The target was a type II toxin-antitoxin system RelB/DinJ family antitoxin from Treponema.

Target sequence: MANSLVQVRVDDKLKDEVTAIYDQLGLDLSTAVRIFFKRSVAEKGIPFAMKIDYNNKKDIIRKRDSVKHS

Starting antibody Fv, with heavy (HC) and light (LC) chains each numbered sequentially: VH: QVHLVQSGAEVKKPGASVKVSCKASGYTFTKHFIHWVRQAPGQRLEWMGWILPSSGSTRYSQKFQDRVTITRDTSASTAYMELSSLRSEDTAVYYCALGKPGKRIGGFAIWGQGTMVTVSS VL: DIVMTQSPDSLAVSLGERATINCKSSQNLDLAGQGINQLAWYQQKPGQPPKLLFYWASNRLSGVPDRFSGSGSGTDFTLTISSLQAEDVAVYYCHQSLIPPLTFGGGTKVEIK

Structure prediction before any mutation:
Amino acid sequence: MANSLVQVRVDDKLKDEVTAIYDQLGLDLSTAVRIFFKRSVAEKGIPFAMKIDYNNKKDIIRKRDSVKHS
Amino acid sequence: QVHLVQSGAEVKKPGASVKVSCKASGYTFTKHFIHWVRQAPGQRLEWMGWILPSSGSTRYSQKFQDRVTITRDTSASTAYMELSSLRSEDTAVYYCALGKPGKRIGGFAIWGQGTMVTVSS
Amino acid sequence: DIVMTQSPDSLAVSLGERATINCKSSQNLDLAGQGINQLAWYQQKPGQPPKLLFYWASNRLSGVPDRFSGSGSGTDFTLTISSLQAEDVAVYYCHQSLIPPLTFGGGTKVEIK
Repeated sequence: MANSLVQVRVDDKLKDEVTAIYDQLGLDLSTAVRIFFKRSVAEKGIPFAMKIDYNNKKDIIRKRDSVKHS
Repeated sequence: QVHLVQSGAEVKKPGASVKVSCKASGYTFTKHFIHWVRQAPGQRLEWMGWILPSSGSTRYSQKFQDRVTITRDTSASTAYMELSSLRSEDTAVYYCALGKPGKRIGGFAIWGQGTMVTVSS
Repeated sequence: DIVMTQSPDSLAVSLGERATINCKSSQNLDLAGQGINQLAWYQQKPGQPPKLLFYWASNRLSGVPDRFSGSGSGTDFTLTISSLQAEDVAVYYCHQSLIPPLTFGGGTKVEIK
């Protein structure tokens, strides 16, 4: 009686990719989500760096071209 | 039932490239990472990278980042590892490997037979 | 990179005696404190691919003899052969799967004394 259900709709490709990762680590999806929640609470924030990458630009910074990048 | 069968041995000159194939059978090819691992004579095993065939997403060891390309052909259930700008120290046996489809385990339970690549002038 | 250090480099043991192989990692391998240590052991004989013996430090693969055991946690891990047999002559490697690059130990060659 002390549990709640959290459901998240995810893209099938993302779900397959993350499932493959967690299978190698020995985690099911629900355990991985619980780990993320516990770490977020412990750190009082998102437990990894979240940044906007402005260098991506446009490539930035490259007032030159886009073709030569792979 | 799960098998990884690799292409045959190769002899190359320095500066050339080699492309090793790894044909998978007995499982859903697209849903499991394939890893590439090499071993020079008398040396430790060395992880080179992985691919997830469904997306083609790869991760490379930084040591090989500039020279290695891992690809796949999902219609042929085959992964490939290409190493360019070969040097004599690239002489090694190259393996493809994967976990165990259908079972959650934390290691490489399935290995290809290995492909010897010899780089000599 | 997580450095995997094995000791000893080689080990000579009489038939029927205990062989002990140590592996130390430069970082804690316990996945997020879950008790899932991302450590595997492999046996390799000449001319053969490696054979997985244990995953997550102590989980034995089907077909691996009972005389083999894997133990340890965190940064210190041990593979033990309680009663060495002739067919156990091989090189043994530890391997971490926590953080790419997925690094291997230097190997321990086990021989009969």

All structures and binding outcomes described here were computed, not measured.

The first mutant combined HC L52R, S57A and G106D with LC L31M, and the modelled interface deteriorated. Originally, HC L52 had rested against target E17 and A20, HC S57 had hydrogen-bonded to E17, and LC L31 had met target L25 and L27. The mutant could not be placed reliably, so the responsible substitution was unclear.

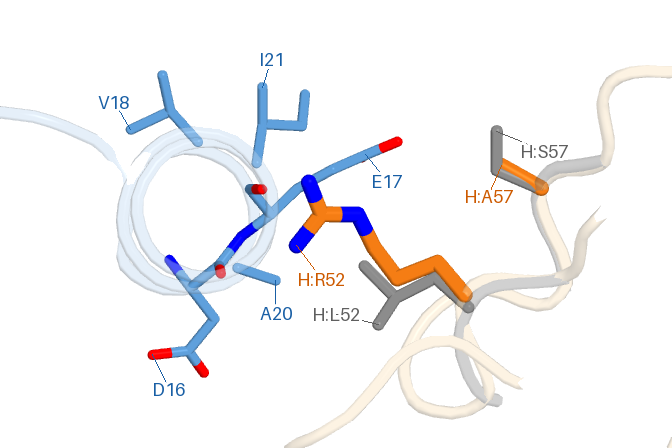
HC L52R and S57A overlaid on the earlier pose near target D16, E17, A20 and I21, with old side chains gray, new ones orange and target residues blue. These views use one predicted model apiece and draw its polar contacts as dashes; a bond that most other predictions lack is treated as absent in the text.

With HC S54K and S57F, the modelled interface improved, making this the running best. HC K54 formed a salt bridge with target D16, where serine had made no stable contact. HC F57 traded a hydrogen bond for packing against target E17 and I21, while HC S55 took up bonding to E17. Charge pairing and nonpolar coverage of this helix may both have helped.

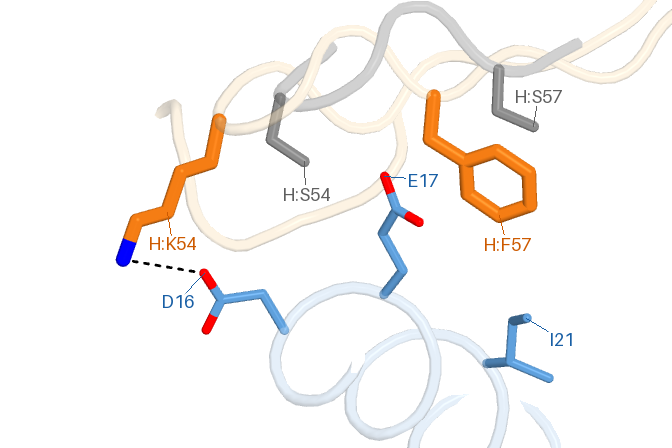
HC S57F and S54K with target D16, E17 and I21.

HC F33Y, K54S and F57S, together with LC Q38I, caused the modelled interface to deteriorate. The restored serines lost hold of target D16, E17 and I21, a plausible cause, and the antibody shifted. HC Y33 kept the phenylalanine's partners, while LC I38 still touched target L25 but could not hydrogen-bond to its backbone.

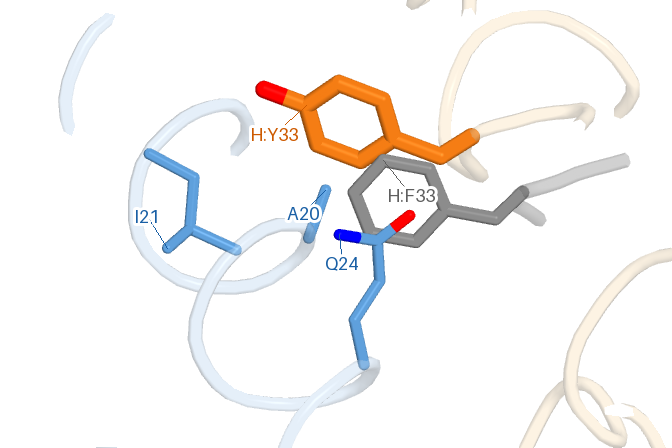
HC F33Y with target A20, I21 and Q24.

The modelled interface deteriorated with HC F57N and LC S97L. Asparagine hydrogen-bonded to target E17 but gave up the ring's contact with I21, and the pose moved. LC position 97 only grazed target L25 before and after, suggesting that a polar bond was a poor exchange for aromatic packing at HC 57.

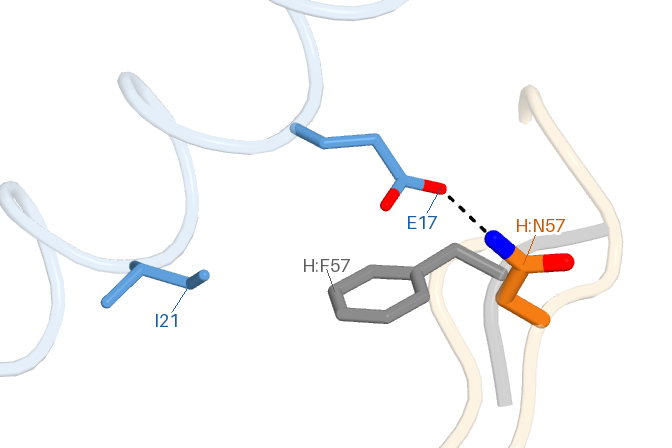
HC F57N with target E17 and I21.

A mutant carrying HC F33Y, K54M, S55K and R104Y showed a large deterioration of the modelled interface. No dependable pose emerged. It had removed the charges that paired with target D16 and D23, along with the serine bonded to E17, so several polar anchors were probably lost together.

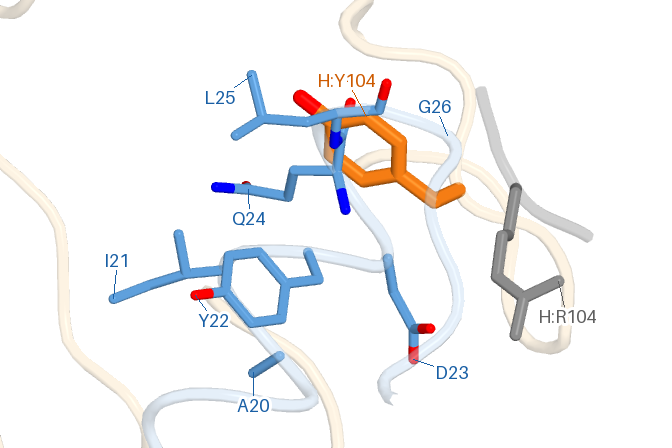
HC R104Y overlaid on the earlier pose near target D23, Q24, L25 and G26.

When HC L52G, R104L and I105T were combined with LC W56V, the modelled interface deteriorated sharply. Its geometry was uncertain, but leucine could not reproduce the salt bridge from HC R104 to target D23. Glycine and valine also offered less surface where HC L52 had covered target E17 and A20, and LC W56 had covered target G26.

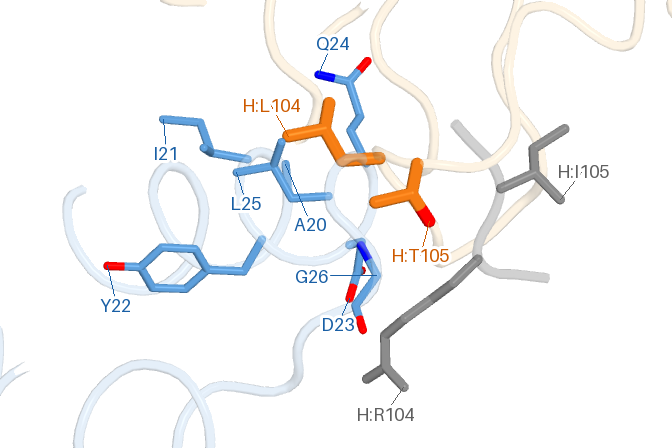
HC R104L and I105T overlaid on the earlier pose near target D23, Q24, L25 and G26.

HC L52F, S55N and F57I with LC Q34V made the modelled interface deteriorate greatly. The heavy-chain residues replaced had all contacted target E17, and LC Q34 had lain against target I35. Reshaping so much of CDR-H2 may have spoiled its fit to the helix, although there was no trustworthy pose to confirm this.

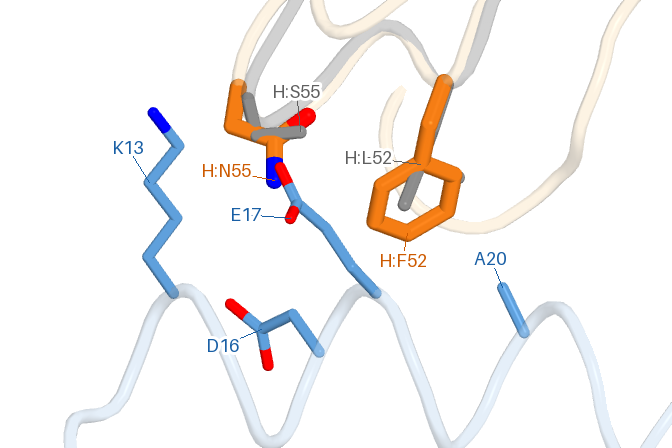
HC L52F and S55N overlaid on the earlier pose near target K13, D16, E17 and A20.

Pairing HC K54S with I105V led the modelled interface to deteriorate. The salt bridge to target D16 disappeared, as did the faint contact of HC 105 with target D23 and Q24, and the antibody moved. The lost charge pair may have mattered in this setting, but it was not tested alone.

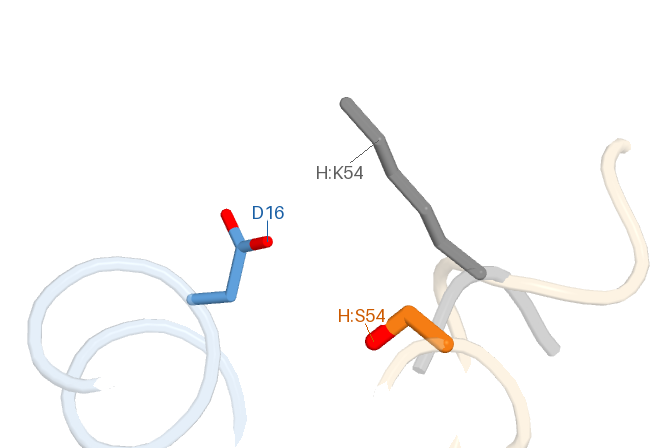
HC K54S with target D16.

The modelled interface improved with HC F33L, G99N, I105V and G106A, which became part of the running best. HC N99 added a hydrogen bond to the target Q24 backbone, and the methyl of HC A106 settled against target L25. HC L33 kept target A20 and Q24 but released I21, while HC V105 remained marginal. In the shifted pose, HC R104 switched its salt bridge from target D23 to D28, and LC W56 bonded to the target L25 backbone. A closer fit around the helix end was a plausible shared benefit.

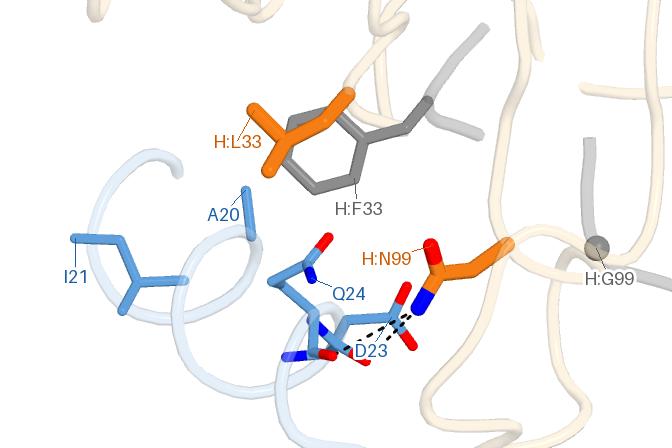
HC F33L and G99N with target A20, I21, D23 and Q24.

Adding HC K54G and LC G33N, Q34E and Q38I improved the modelled interface, and all were carried forward. LC E34 stayed against target I35 and gained a salt bridge to K38, a likely contributor. LC I38 offered target L25 a nonpolar partner in place of a backbone hydrogen bond, while LC N33 made no stable contact. HC G54 gave up target D16, but HC K31 now lay against that residue and paired with its charge, perhaps making the other lysine dispensable.

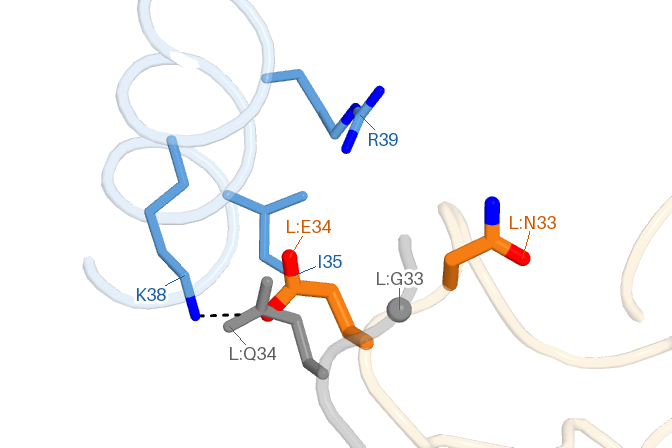
LC Q34E and G33N with target I35, K38 and R39.

HC L52P and A106N produced a marked deterioration of the modelled interface. Proline lost the leucine's contacts with target D16, E17 and A20, and in the altered pose HC F57 left target I21. HC N106 kept target L25 and bonded to the Q24 backbone, but new hydrogen bonds apparently did not compensate for the lost packing.

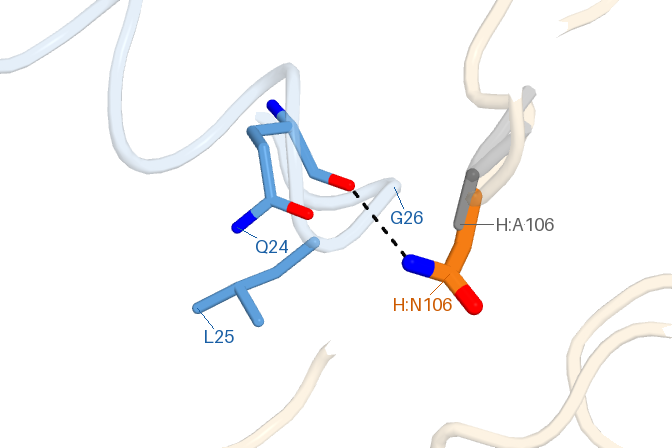
HC A106N with target Q24, L25 and G26.

With HC K31Q and L33F alongside LC I38L and S97V, the modelled interface deteriorated. Neutral HC Q31 lost the salt bridge to target D16, and LC V97 lost the hydrogen bonds that serine had come to make with target Q24. HC F33 regained target I21 and LC L38 kept target L25, so the polar losses seemed the likelier cause, though the pose also changed.

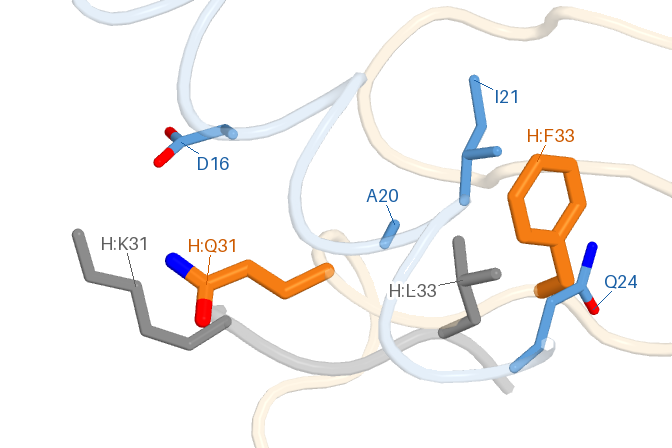
HC L33F and K31Q with target D16, A20, I21 and Q24.

The modelled interface deteriorated on introducing HC S55N, R59E and A106P with LC L98I. HC N55 preserved the hydrogen bond to target E17 but no longer fitted against K13 and E17, which may have been costly. HC P106 touched target G26 as well as L25, and the other substitutions lay at or beyond the interface edge.

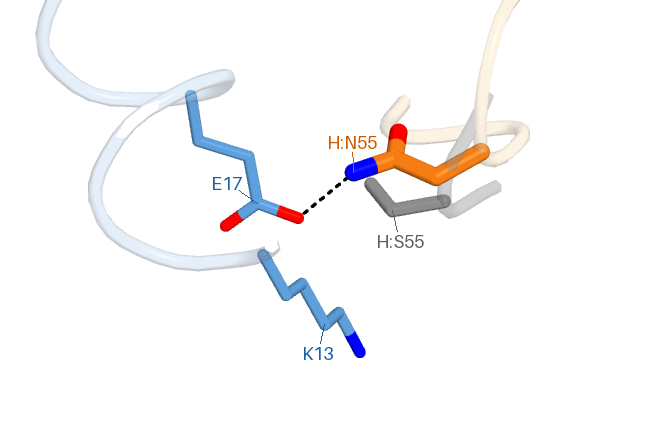
HC S55N with target K13 and E17.

For HC L52I, N99F and R104K with LC I38V, the deterioration of the modelled interface was large. HC I52 retained only target E17, HC F99 could not bond to the target Q24 backbone, and HC K104 paired with target D23 instead of D28. LC V38 still met target L25, but the shifted pose pulled HC F57 off the helix. Similar side chains were seemingly not interchangeable here, although the phenylalanine confounded the comparison.

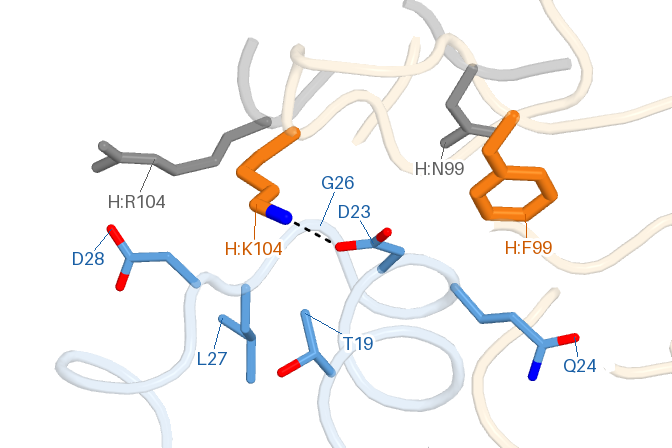
HC R104K and N99F with target D23, Q24, G26, L27 and D28.

Combining HC F57S, K100R and A106G with LC N59I saw the modelled interface deteriorate. HC S57 merely brushed target E17 and missed I21, while HC G106 lacked the methyl that had met target L25. Neither of the other positions engaged the target, pointing to lost nonpolar contact as the probable cause.

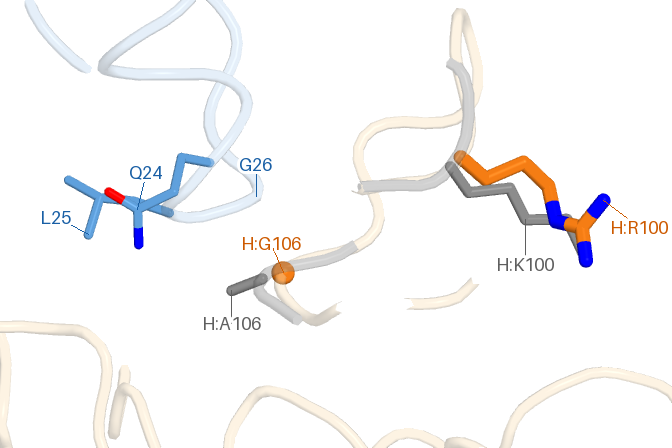
HC A106G and K100R with target Q24, L25 and G26.

After HC R104V and A106Q, the modelled interface deteriorated severely. The short, neutral valine hardly reached the target loop from G26 to D28 and lost the salt bridge. HC Q106 still contacted target L25, but HC S55 detached from target K13 and E17. Hydrogen bonds gained around target D23 and Q24 apparently could not offset these losses.

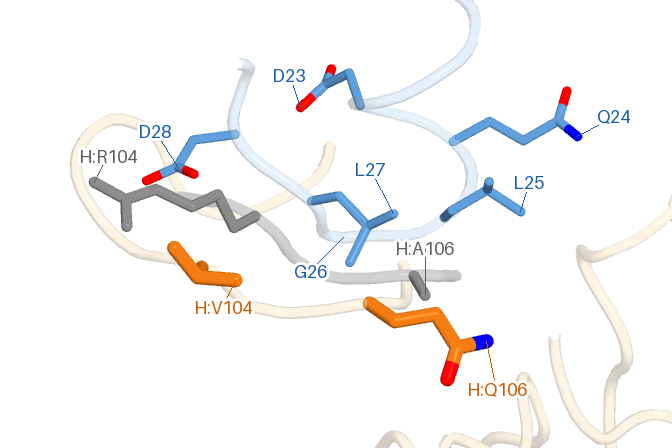
HC R104V and A106Q with target D23 to D28.

HC K31R and F57Y with LC S97D and L98T brought a deterioration of the modelled interface. HC R31 kept the salt bridge to target D16 without the lysine's close packing, and HC Y57 kept target E17 but not I21. LC D97 exchanged its bonds to target Q24 for contact with L25, arguably an awkward neighbour for a charge. LC T98 lost an already faint contact, and the pose shifted.

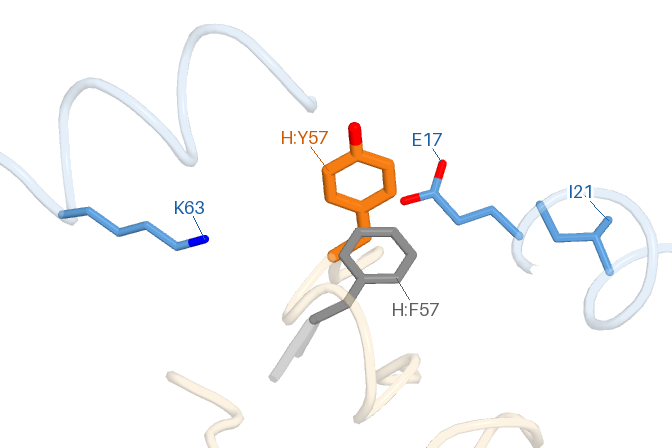
HC F57Y with target E17, I21 and K63.

The modelled interface deteriorated with HC R59H and V105A plus LC E34F and W56Y. LC F34 lay against target I35 and R39 but forfeited the salt bridge to K38. LC Y56 bonded to the target backbone without the tryptophan's packing on G26 and L27. HC A105 gained a backbone bond to target G26, and HC H59 made no stable contact. The repositioning also separated HC K31 from target D16, so lost charge pairs may have outweighed the new hydrogen bonds.

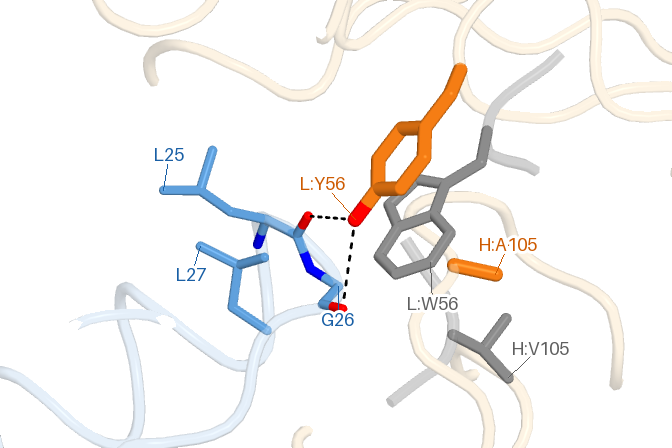
LC W56Y and HC V105A with target L25, G26 and L27.

The best design overall carried HC F33L, S54G, S57F, G99N, I105V and G106A with LC G33N, Q34E and Q38I. Its modelled interface was greatly improved over the start, although it was predicted with only moderate confidence.

Final sequences: VH: QVHLVQSGAEVKKPGASVKVSCKASGYTFTKHLIHWVRQAPGQRLEWMGWILPGSGFTRYSQKFQDRVTITRDTSASTAYMELSSLRSEDTAVYYCALNKPGKRVAGFAIWGQGTMVTVSS VL: DIVMTQSPDSLAVSLGERATINCKSSQNLDLANEGINILAWYQQKPGQPPKLLFYWASNRLSGVPDRFSGSGSGTDFTLTISSLQAEDVAVYYCHQSLIPPLTFGGGTKVEIK

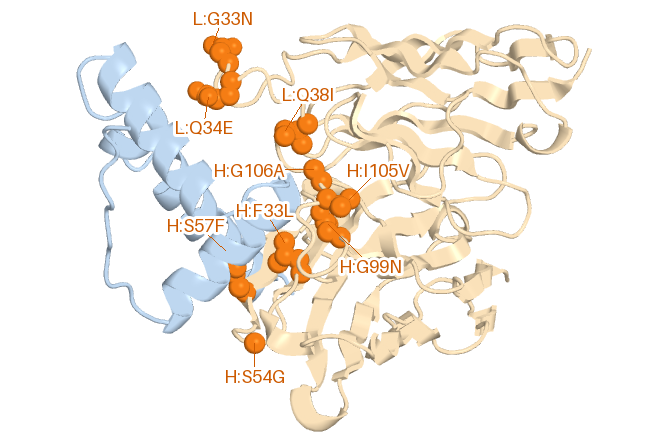
The whole final complex, with the target pale blue, the antibody pale orange and side chains differing from the start as orange spheres.

Because substitutions were always made in groups, the preferences at individual positions remained inferences. Along the target helix from K13 to Q24, the predictions favored leucines at HC 33 and 52, a small hydrogen-bonding serine at HC 55, and phenylalanine at HC 57 to cover target I21. Target Q24 was held by the polar HC N99 and LC S97. Target L25 suited alanine at HC 106 and isoleucine at LC 38, with LC W56 and L31 lying against the adjoining loop. Complementary charges completed the site: HC K31 for target D16, HC R104 for target D28, and LC E34 for target K38.

The predictions disfavored every mutant that replaced HC L52, F57 or R104, with those lacking the arginine faring especially badly. They also argued against larger polar residues at HC 106, and against trading close packing or an uncompensated salt bridge for extra hydrogen bonds.